The target is a cytochrome C biogenesis protein from Paenibacillaceae.

Target sequence: MKKNWLALLVLIGLVGYGVYDYVTGTTKESKKEQTSASNENQPIGIEKGQRAPNFTLNDLNGNPIQLADYRGKKVLINFWATWCPPCRAEMPHMQQFYEDYQKDTVILGVNLTATEDSPKDVKPFIEEFGLTFPIVMDEEGTLMTDYMVIAYPTTYVLDEQGVIREVFRGAINYEIMQKTVDAF

Starting minibinder sequence: DEQERRVIRVLLEMLLEALQNGYYEQAKRIARVILRRLEGNKDLPREMRIIRRIVRRILRYLSQ

Predicted starting complex, target first:
Amino acid sequence: MKKNWLALLVLIGLVGYGVYDYVTGTTKESKKEQTSASNENQPIGIEKGQRAPNFTLNDLNGNPIQLADYRGKKVLINFWATWCPPCRAEMPHMQQFYEDYQKDTVILGVNLTATEDSPKDVKPFIEEFGLTFPIVMDEEGTLMTDYMVIAYPTTYVLDEQGVIREVFRGAINYEIMQKTVDAF
Amino acid sequence: DEQERRVIRVLLEMLLEALQNGYYEQAKRIARVILRRLEGNKDLPREMRIIRRIVRRILRYLSQ
């Protein structure tokens, strides 16, 4: 069986789903832009220059962690999964960067829990890589969809006001993180 | 419910990407995740029942 045939089936499903979503959710992107009536604030969104949408997710122990609590520090929001080979490749770099930069920068690791076989797989992964930065669990998949995380890993780099300065799709290394964080 | 449809859409896009890149073990994992979420809802819209059927066929083929 050809691989293209499998991709075609998925495309057919996505097209059918997209037509359904278009017909039933014809909310033109109307966010016509709320604009700036409030004016000097950056609009909320997931593109460079926008203020990243706030969220609250639980860590492994069930304690809530809120993105907005990190205002005043630069934030790398890193979306990852235990089964993801490029995620595993970047974790030593993420950990070393956090150790060197944690005074003024935080890494917020968002586990794509909706894609895991079990949430219980997360703790052994953390132990394997010696991760000490905060980890939160996107169990419902809500953050995955709000941030449009299709590539894995994906990292959003925020300044101290929560404004997105860079988005990386795919694994990154220490030097890329250092260069990015030092540039603003 | 609206949020669940959005999650399924993102998962289907992840499945497509895995298939296009030849990452068949990852594709199987994503397919299982999709089916697990669809099995928890007994009142699926027709479009979702079609998606469930397609993803079941993909997983069966990849698991041979």

All structures and binding effects described here are predicted by computation, and none is measured by experiment.

## Trial 1: Position 37

Lysine in place of the binder's Arg37 leaves predicted binding essentially unchanged. The starting design cannot be placed reliably on the target, and exchanging one long, positive side chain for another in helix 2 does not alter that. The starting sequence remains the working design.

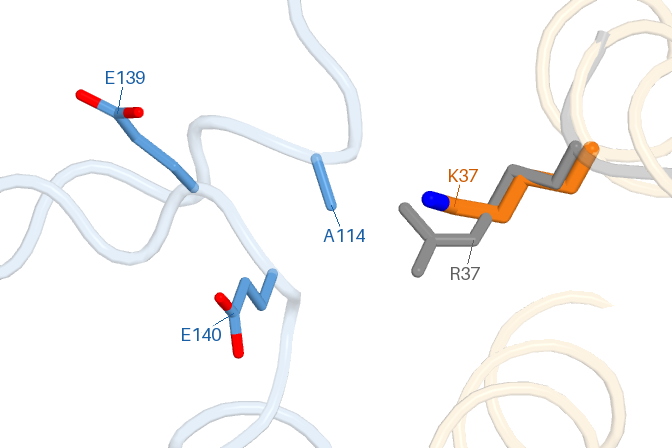
Lysine (orange) in place of the binder's Arg37 (gray), with target Ala114, Glu139 and Glu140 in blue. The close-ups each come from a single predicted structure, whose polar contacts are dashed; the text counts only contacts that most of the models share.

## Trial 2: Positions 7 and 18

With leucine in place of Val7 and methionine in place of Ala18, both in the binder's helix 1, computed binding goes up sharply. The binder now has a well-defined position, with Leu7 against target Gly141 and Met18 against target Trp83 and Tyr152. Methionine is long and flexible enough to fit around aromatic rings that alanine may not reach, although this trial cannot divide the credit. Both replacements enter the working design.

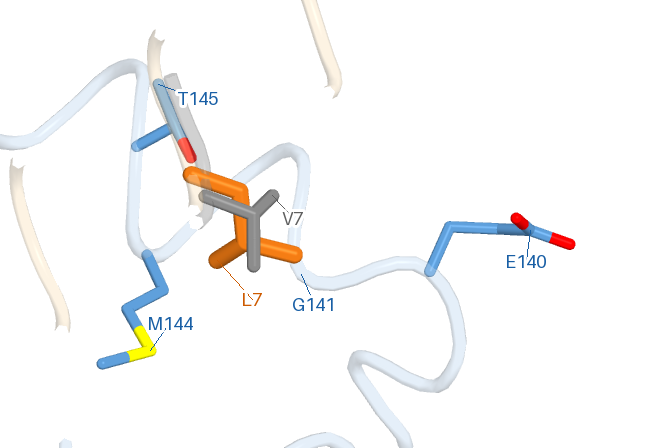
Leucine in place of the binder's Val7, with target Glu140, Gly141, Met144 and Thr145.

## Trial 3: Position 19

Aspartate in place of the binder's Leu19 is strongly disfavored by the calculation. Neither residue makes a lasting contact with the target, so the contacts do not explain the loss. Aspartate is charged and forms helices poorly, and it may destabilize helix 1 right beside Met18. The working design keeps leucine.

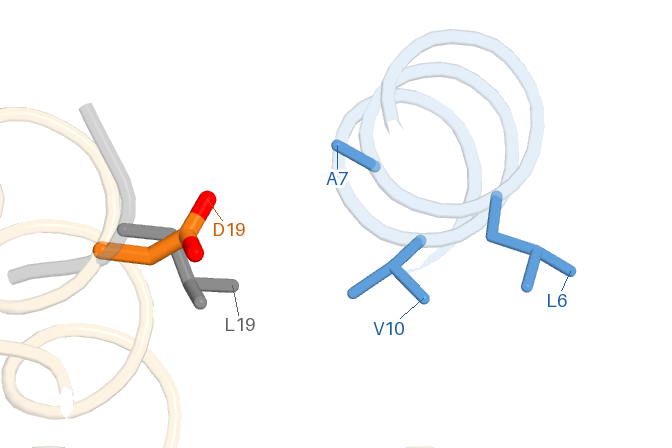
Aspartate in place of the binder's Leu19, with target Leu6, Ala7 and Val10.

## Trial 4: Position 61

Valine in place of Tyr61, in the binder's helix 3, makes little difference to computed binding. Tyrosine rests against target Lys3, whereas valine meets target Leu8, and the binder shifts. Neither contact appears to offer an advantage over the other, and tyrosine stays.

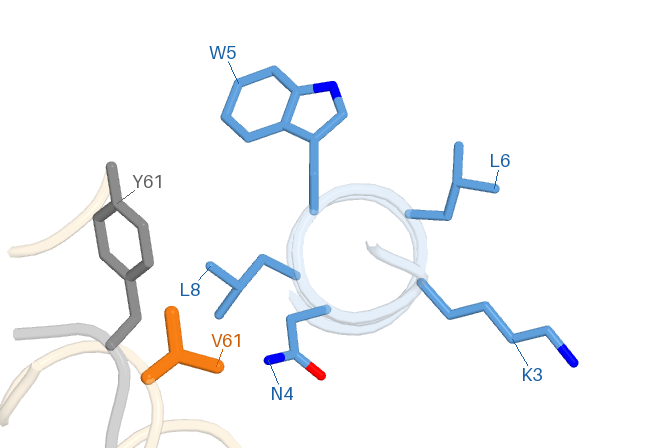
Valine in place of the binder's Tyr61, with target Lys3, Asn4, Trp5, Leu6 and Leu8.

## Trial 5: Position 29

Histidine in place of the binder's Arg29 greatly improves predicted binding. From helix 2, arginine lies against target Trp83 and forms a salt bridge with target Asp117. Histidine keeps the packing and adds hydrogen bonds to the target's Trp83 and Thr115 backbone. Meanwhile, binder Arg36 takes over the salt bridge, and binder Leu7 reaches target Thr145.

The likely advantage is that a compact ring can both pack and hydrogen bond here while another residue supplies the charge. His29 joins the working design.

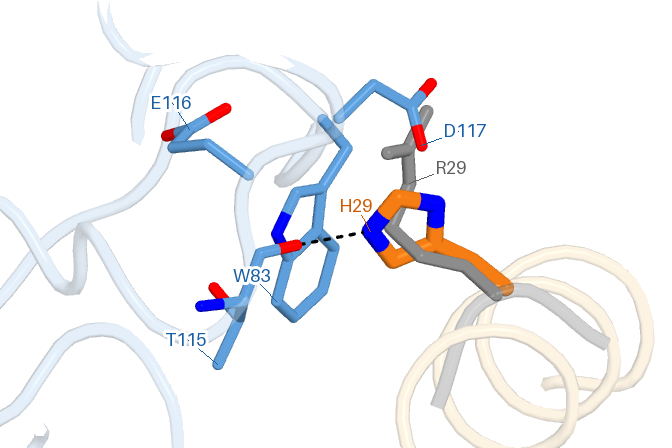
Histidine in place of the binder's Arg29, with target Trp83, Thr115, Glu116 and Asp117.

## Trial 6: Position 30

Glutamate in place of the binder's Ile30 is expected to hurt binding badly. Isoleucine, in helix 2, fits against target Trp83 and Thr115, but with glutamate the binder no longer has a reliable placement. Burying a carboxylate against this largely nonpolar surface would strip away its water with little compensation, which probably accounts for the loss. Ile30 is retained.

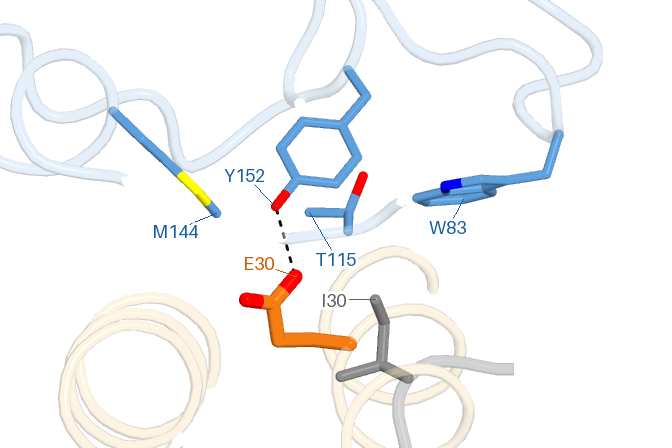
Glutamate in place of the binder's Ile30, with target Trp83, Thr115, Met144 and Tyr152.

## Trial 7: Position 7

With proline in place of the binder's Leu7, computed binding goes down steeply. Leucine touches target Thr145, while the proline variant cannot be positioned with confidence. Proline lacks the backbone amide hydrogen needed for helical hydrogen bonding, so the damage probably extends beyond one contact to the shape of helix 1. The replacement is discarded.

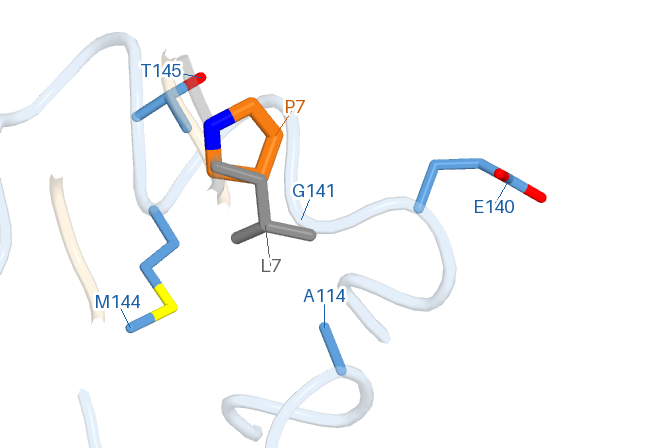
Proline in place of the binder's Leu7, superimposed on the earlier design's pose, with target Ala114, Glu140, Gly141, Met144 and Thr145.

## Trial 8: Position 11

Tyrosine in place of Leu11, in the binder's helix 1, is far inferior by the score. Leucine only grazes target Thr115 and Met144. Tyrosine packs against that methionine and hydrogen bonds to the backbone of target Ala114, while binder Met14 gains contact with target Thr115.

These added contacts do not explain the decline. The large ring may crowd the interface, or its hydroxyl may be costly to bury. The working design keeps Leu11.

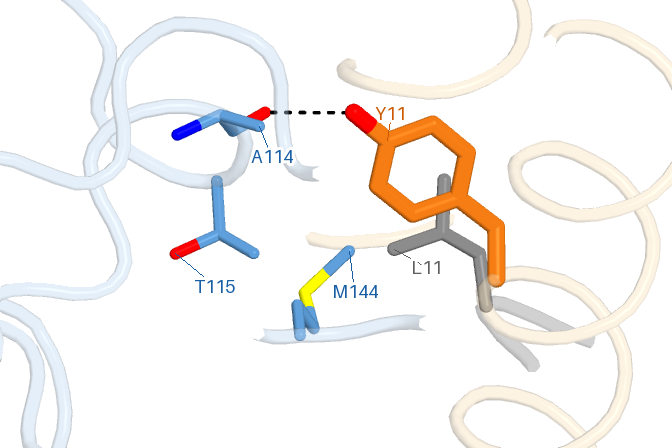
Tyrosine in place of the binder's Leu11, with target Ala114, Thr115 and Met144.

## Trial 9: Position 14

Glutamine in place of the binder's Met14 is expected to help binding. Methionine, in helix 1, lies against target Met144, Ile150 and Tyr152. Glutamine keeps the latter two contacts and adds hydrogen bonds to the target's Tyr152 and Val149 backbone. Nearby, binder Val10 trades target Met144 for Met148, binder Glu17 gains target Ile150, and binder Leu7 loses target Thr145.

Glutamine has about the same reach as methionine, and its amide plausibly satisfies polar groups on this target loop that methionine can only cover. Gln14 is carried forward.

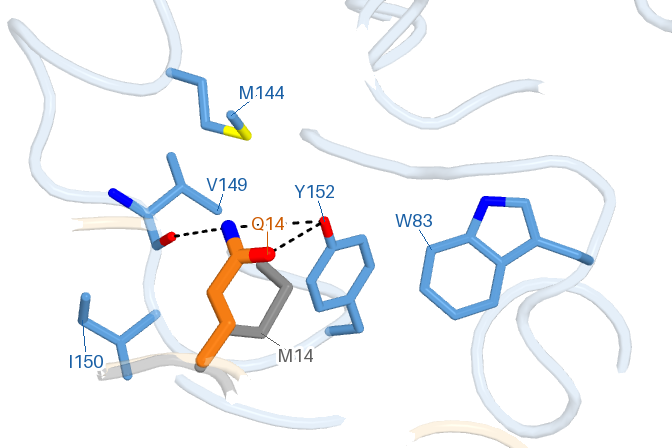
Glutamine in place of the binder's Met14, with target Trp83, Met144, Val149, Ile150 and Tyr152.

## Trial 10: Positions 3 and 10

The binder receives histidine in place of Gln3 and leucine in place of Val10, and predicted binding stays about the same. Gln3 has no consistent partner, whereas histidine touches target Thr142 and hydrogen bonds to the backbone of target Glu140. Leucine keeps valine's contacts with target Thr145 and Met148 and adds Met144.

However, binder Leu7 loses target Gly141, and binder Leu11 loses target Met144. Gains and losses along helix 1 may cancel, and neither replacement is kept.

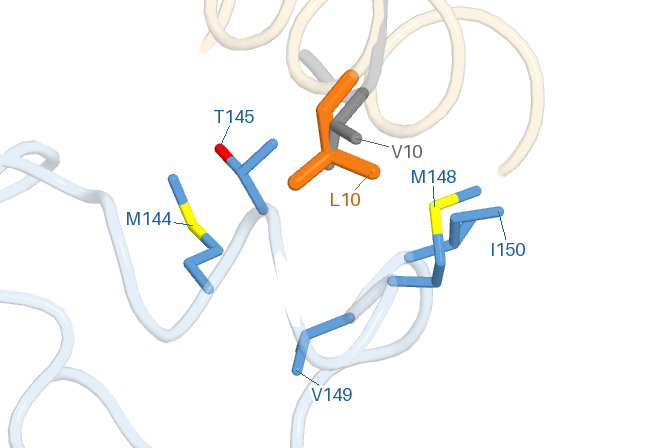
Leucine in place of the binder's Val10, with target Met144, Thr145, Met148, Val149 and Ile150.

## Trial 11: Positions 12 and 13

Methionine in place of Leu12 and glutamine in place of Glu13, in the binder's helix 1, are together neutral by the score. Unlike leucine, methionine reaches the target's Val10 and Leu14. Glutamine rests on target Ile150 as glutamate does, suggesting that this contact needs no charge.

Other contacts are redistributed: binder Ile58 gains target Leu6, for example, while binder Arg6 loses target Thr145. The wider reach brings no net predicted benefit, and the working design stands.

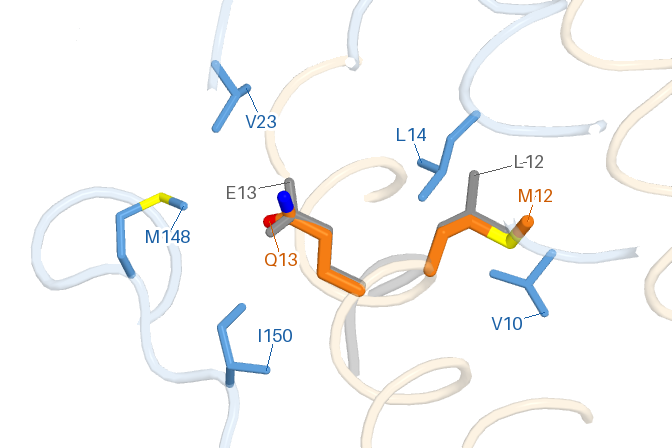
Methionine in place of the binder's Leu12 and glutamine in place of its Glu13, with target Val10, Leu14, Val23, Met148 and Ile150.

## Trial 12: Positions 20 and 33

Glutamate in place of the binder's Gln20, combined with lysine in place of its Val33, greatly reduces predicted binding. Position 20 has no stable target contact in either form. In helix 2, valine's packing against target Thr115 gives way to a hydrogen bond from lysine to the backbone of target Glu116.

The binder shifts and picks up other contacts, but its Arg6, Leu7 and Val10 lose theirs with the target's Gly141 and Thr145 patch. A long, charged residue may fit poorly in valine's space, though the glutamate could also contribute. Both replacements are dropped.

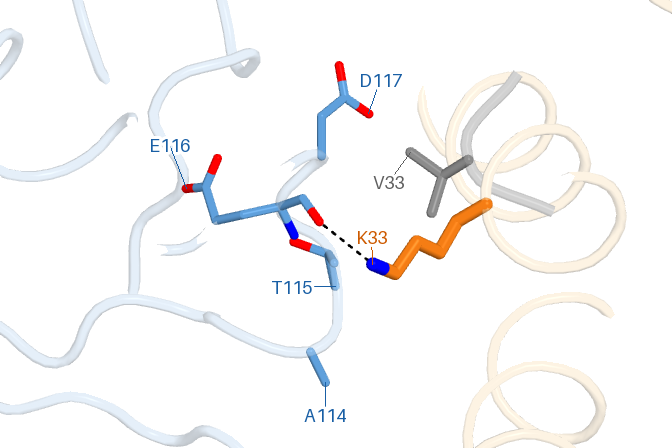
Lysine in place of the binder's Val33, with target Ala114, Thr115, Glu116 and Asp117.

## Trial 13: Positions 7 and 13

With valine in place of the binder's Leu7 and leucine in place of its Glu13, computed binding holds roughly steady. Valine keeps the contact with target Gly141 and adds Thr145, and leucine lies on target Ile150 as glutamate does. Binder Val10 exchanges target Met148 for Met144.

Valine is the original residue at position 7, so its harmless return suggests that Met18 supplies much of the gain in trial 2. Other positions now differ as well, which makes the inference indirect. Neither replacement is adopted.

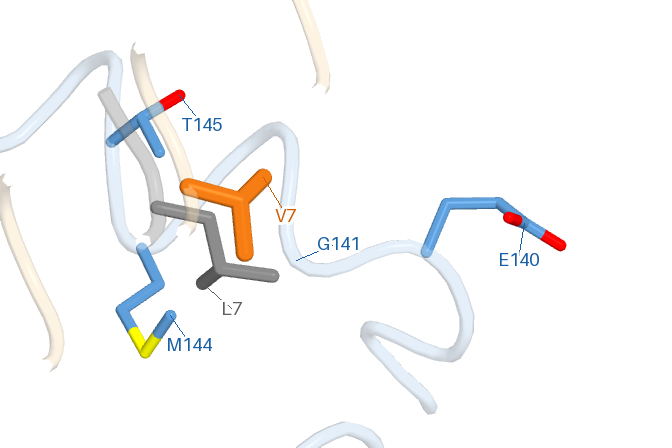
Valine in place of the binder's Leu7, with target Glu140, Gly141, Met144 and Thr145.

## Trial 14: Position 3

Histidine in place of the binder's Gln3, now on its own, is neither favored nor disfavored by the calculation. It again reaches the target's Thr142 and Glu140 backbone, which glutamine does not. Binder Leu7 also gains target Thr145, and binder Glu47 gains target Tyr17. A hydrogen bond near the end of the helix may do little more than replace one to water. Gln3 stays.

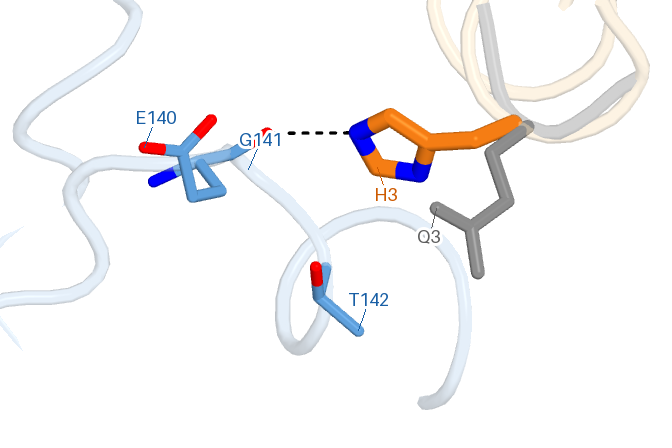
Histidine in place of the binder's Gln3, with target Glu140, Gly141 and Thr142.

## Trial 15: Position 10

Taken alone, leucine in place of the binder's Val10 leaves predicted binding about level. As in trial 10, it adds target Met144 to valine's contacts, while binder Leu7 and Leu11 lose target Gly141 and Met144, respectively. The larger side chain seems to gain its contact at its neighbors' expense. The working design retains valine.

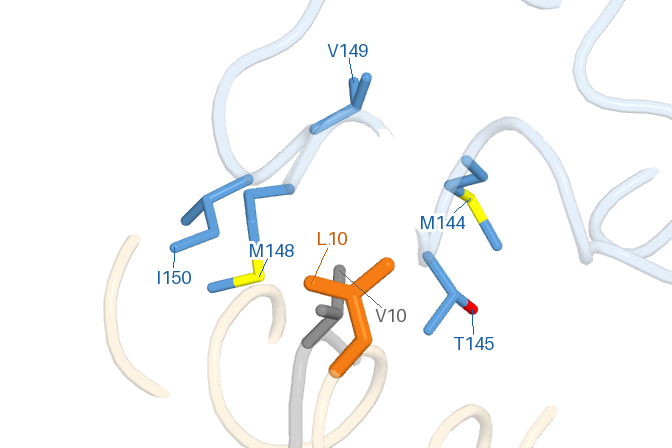
Leucine in place of the binder's Val10, with target Met144, Thr145, Met148, Val149 and Ile150.

## Trial 16: Positions 17 and 26

A binder with leucine in place of Glu17 and tyrosine in place of Gln26 is markedly inferior by the score. Position 17 touches target Ile150 either way. Gln26, in helix 2, lies against target Trp83 and Pro85. Tyrosine keeps the first contact but leaves the second for target Tyr152, packing against it and hydrogen bonding to its backbone.

The binder shifts, and its Arg6, Leu7 and Val10 lose contacts with target Gly141 and Thr145 as helix 1 finds new pairings. The bulky ring may push the helices out of register, but its effect is not isolated. Both replacements are set aside.

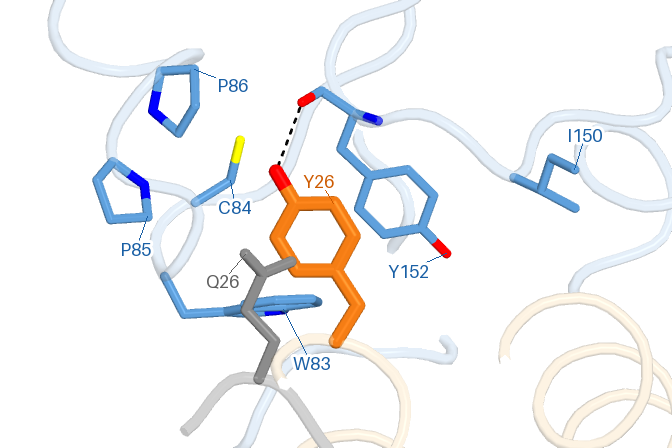
Tyrosine in place of the binder's Gln26, with target Trp83, Cys84, Pro85, Pro86, Ile150 and Tyr152.

## Trial 17: Position 39

Asparagine in place of the binder's Glu39 has no appreciable effect on computed binding. Neither side chain engages the target steadily from this part of helix 2, and the loss of contact between binder Val10 and target Met148 has no evident cost. Glu39 remains.

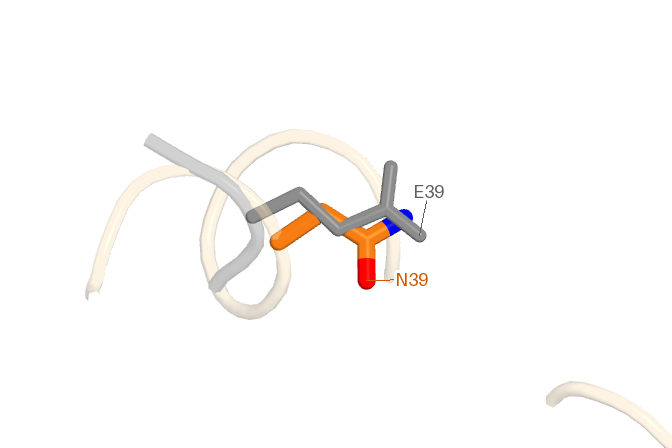
Asparagine in place of the binder's Glu39, with no target residue near enough to show.

## The resulting design

The best design overall is the working design reached in trial 9. It carries leucine in place of Val7, glutamine in place of Met14, methionine in place of Ala18 and histidine in place of Arg29. Its predicted binding is greatly improved over the start, and its interface is modelled with confidence.

Final sequence: DEQERRLIRVLLEQLLEMLQNGYYEQAKHIARVILRRLEGNKDLPREMRIIRRIVRRILRYLSQ

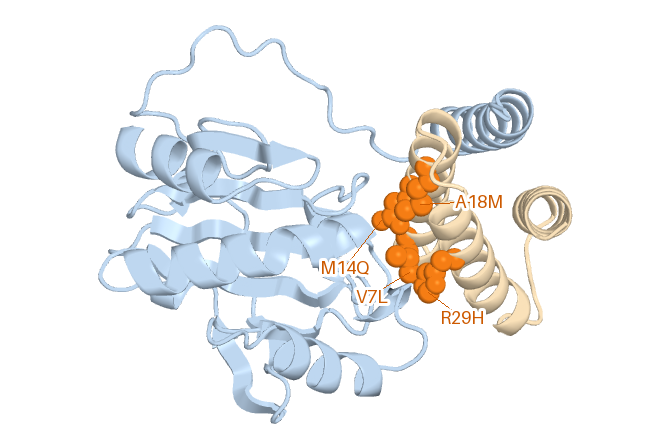
The whole final complex, with the target pale blue, the binder pale orange and the side chains that differ from the start as orange spheres.

The predictions favor a binder that uses two helices to cover the target's Trp83, Thr115 and Tyr152. On the binder, this calls for a flexible hydrophobic residue such as methionine at 18 and branched nonpolar residues at 30 and 33. Side chains that both pack and hydrogen bond are preferred at two sites: glutamine at 14, facing target Val149 to Tyr152, and histidine at 29, facing target Trp83 and Thr115. Binder Arg36 complements target Asp117, while modest aliphatic residues at binder positions 7, 10 and 11 cover the target from Gly141 to Met148.

Binder positions 3, 12, 13, 39 and 61 tolerate the replacements tried, without predicted gain. The calculations disfavor proline at 7, tyrosine at 11 and negative charge at 19 or 30. Lysine at 33 and tyrosine at 26 are also suspect, although each is tested only in a pair. An extra hydrogen bond is not enough by itself, and appears to be favored where the side chain also preserves the packing at the center of the interface.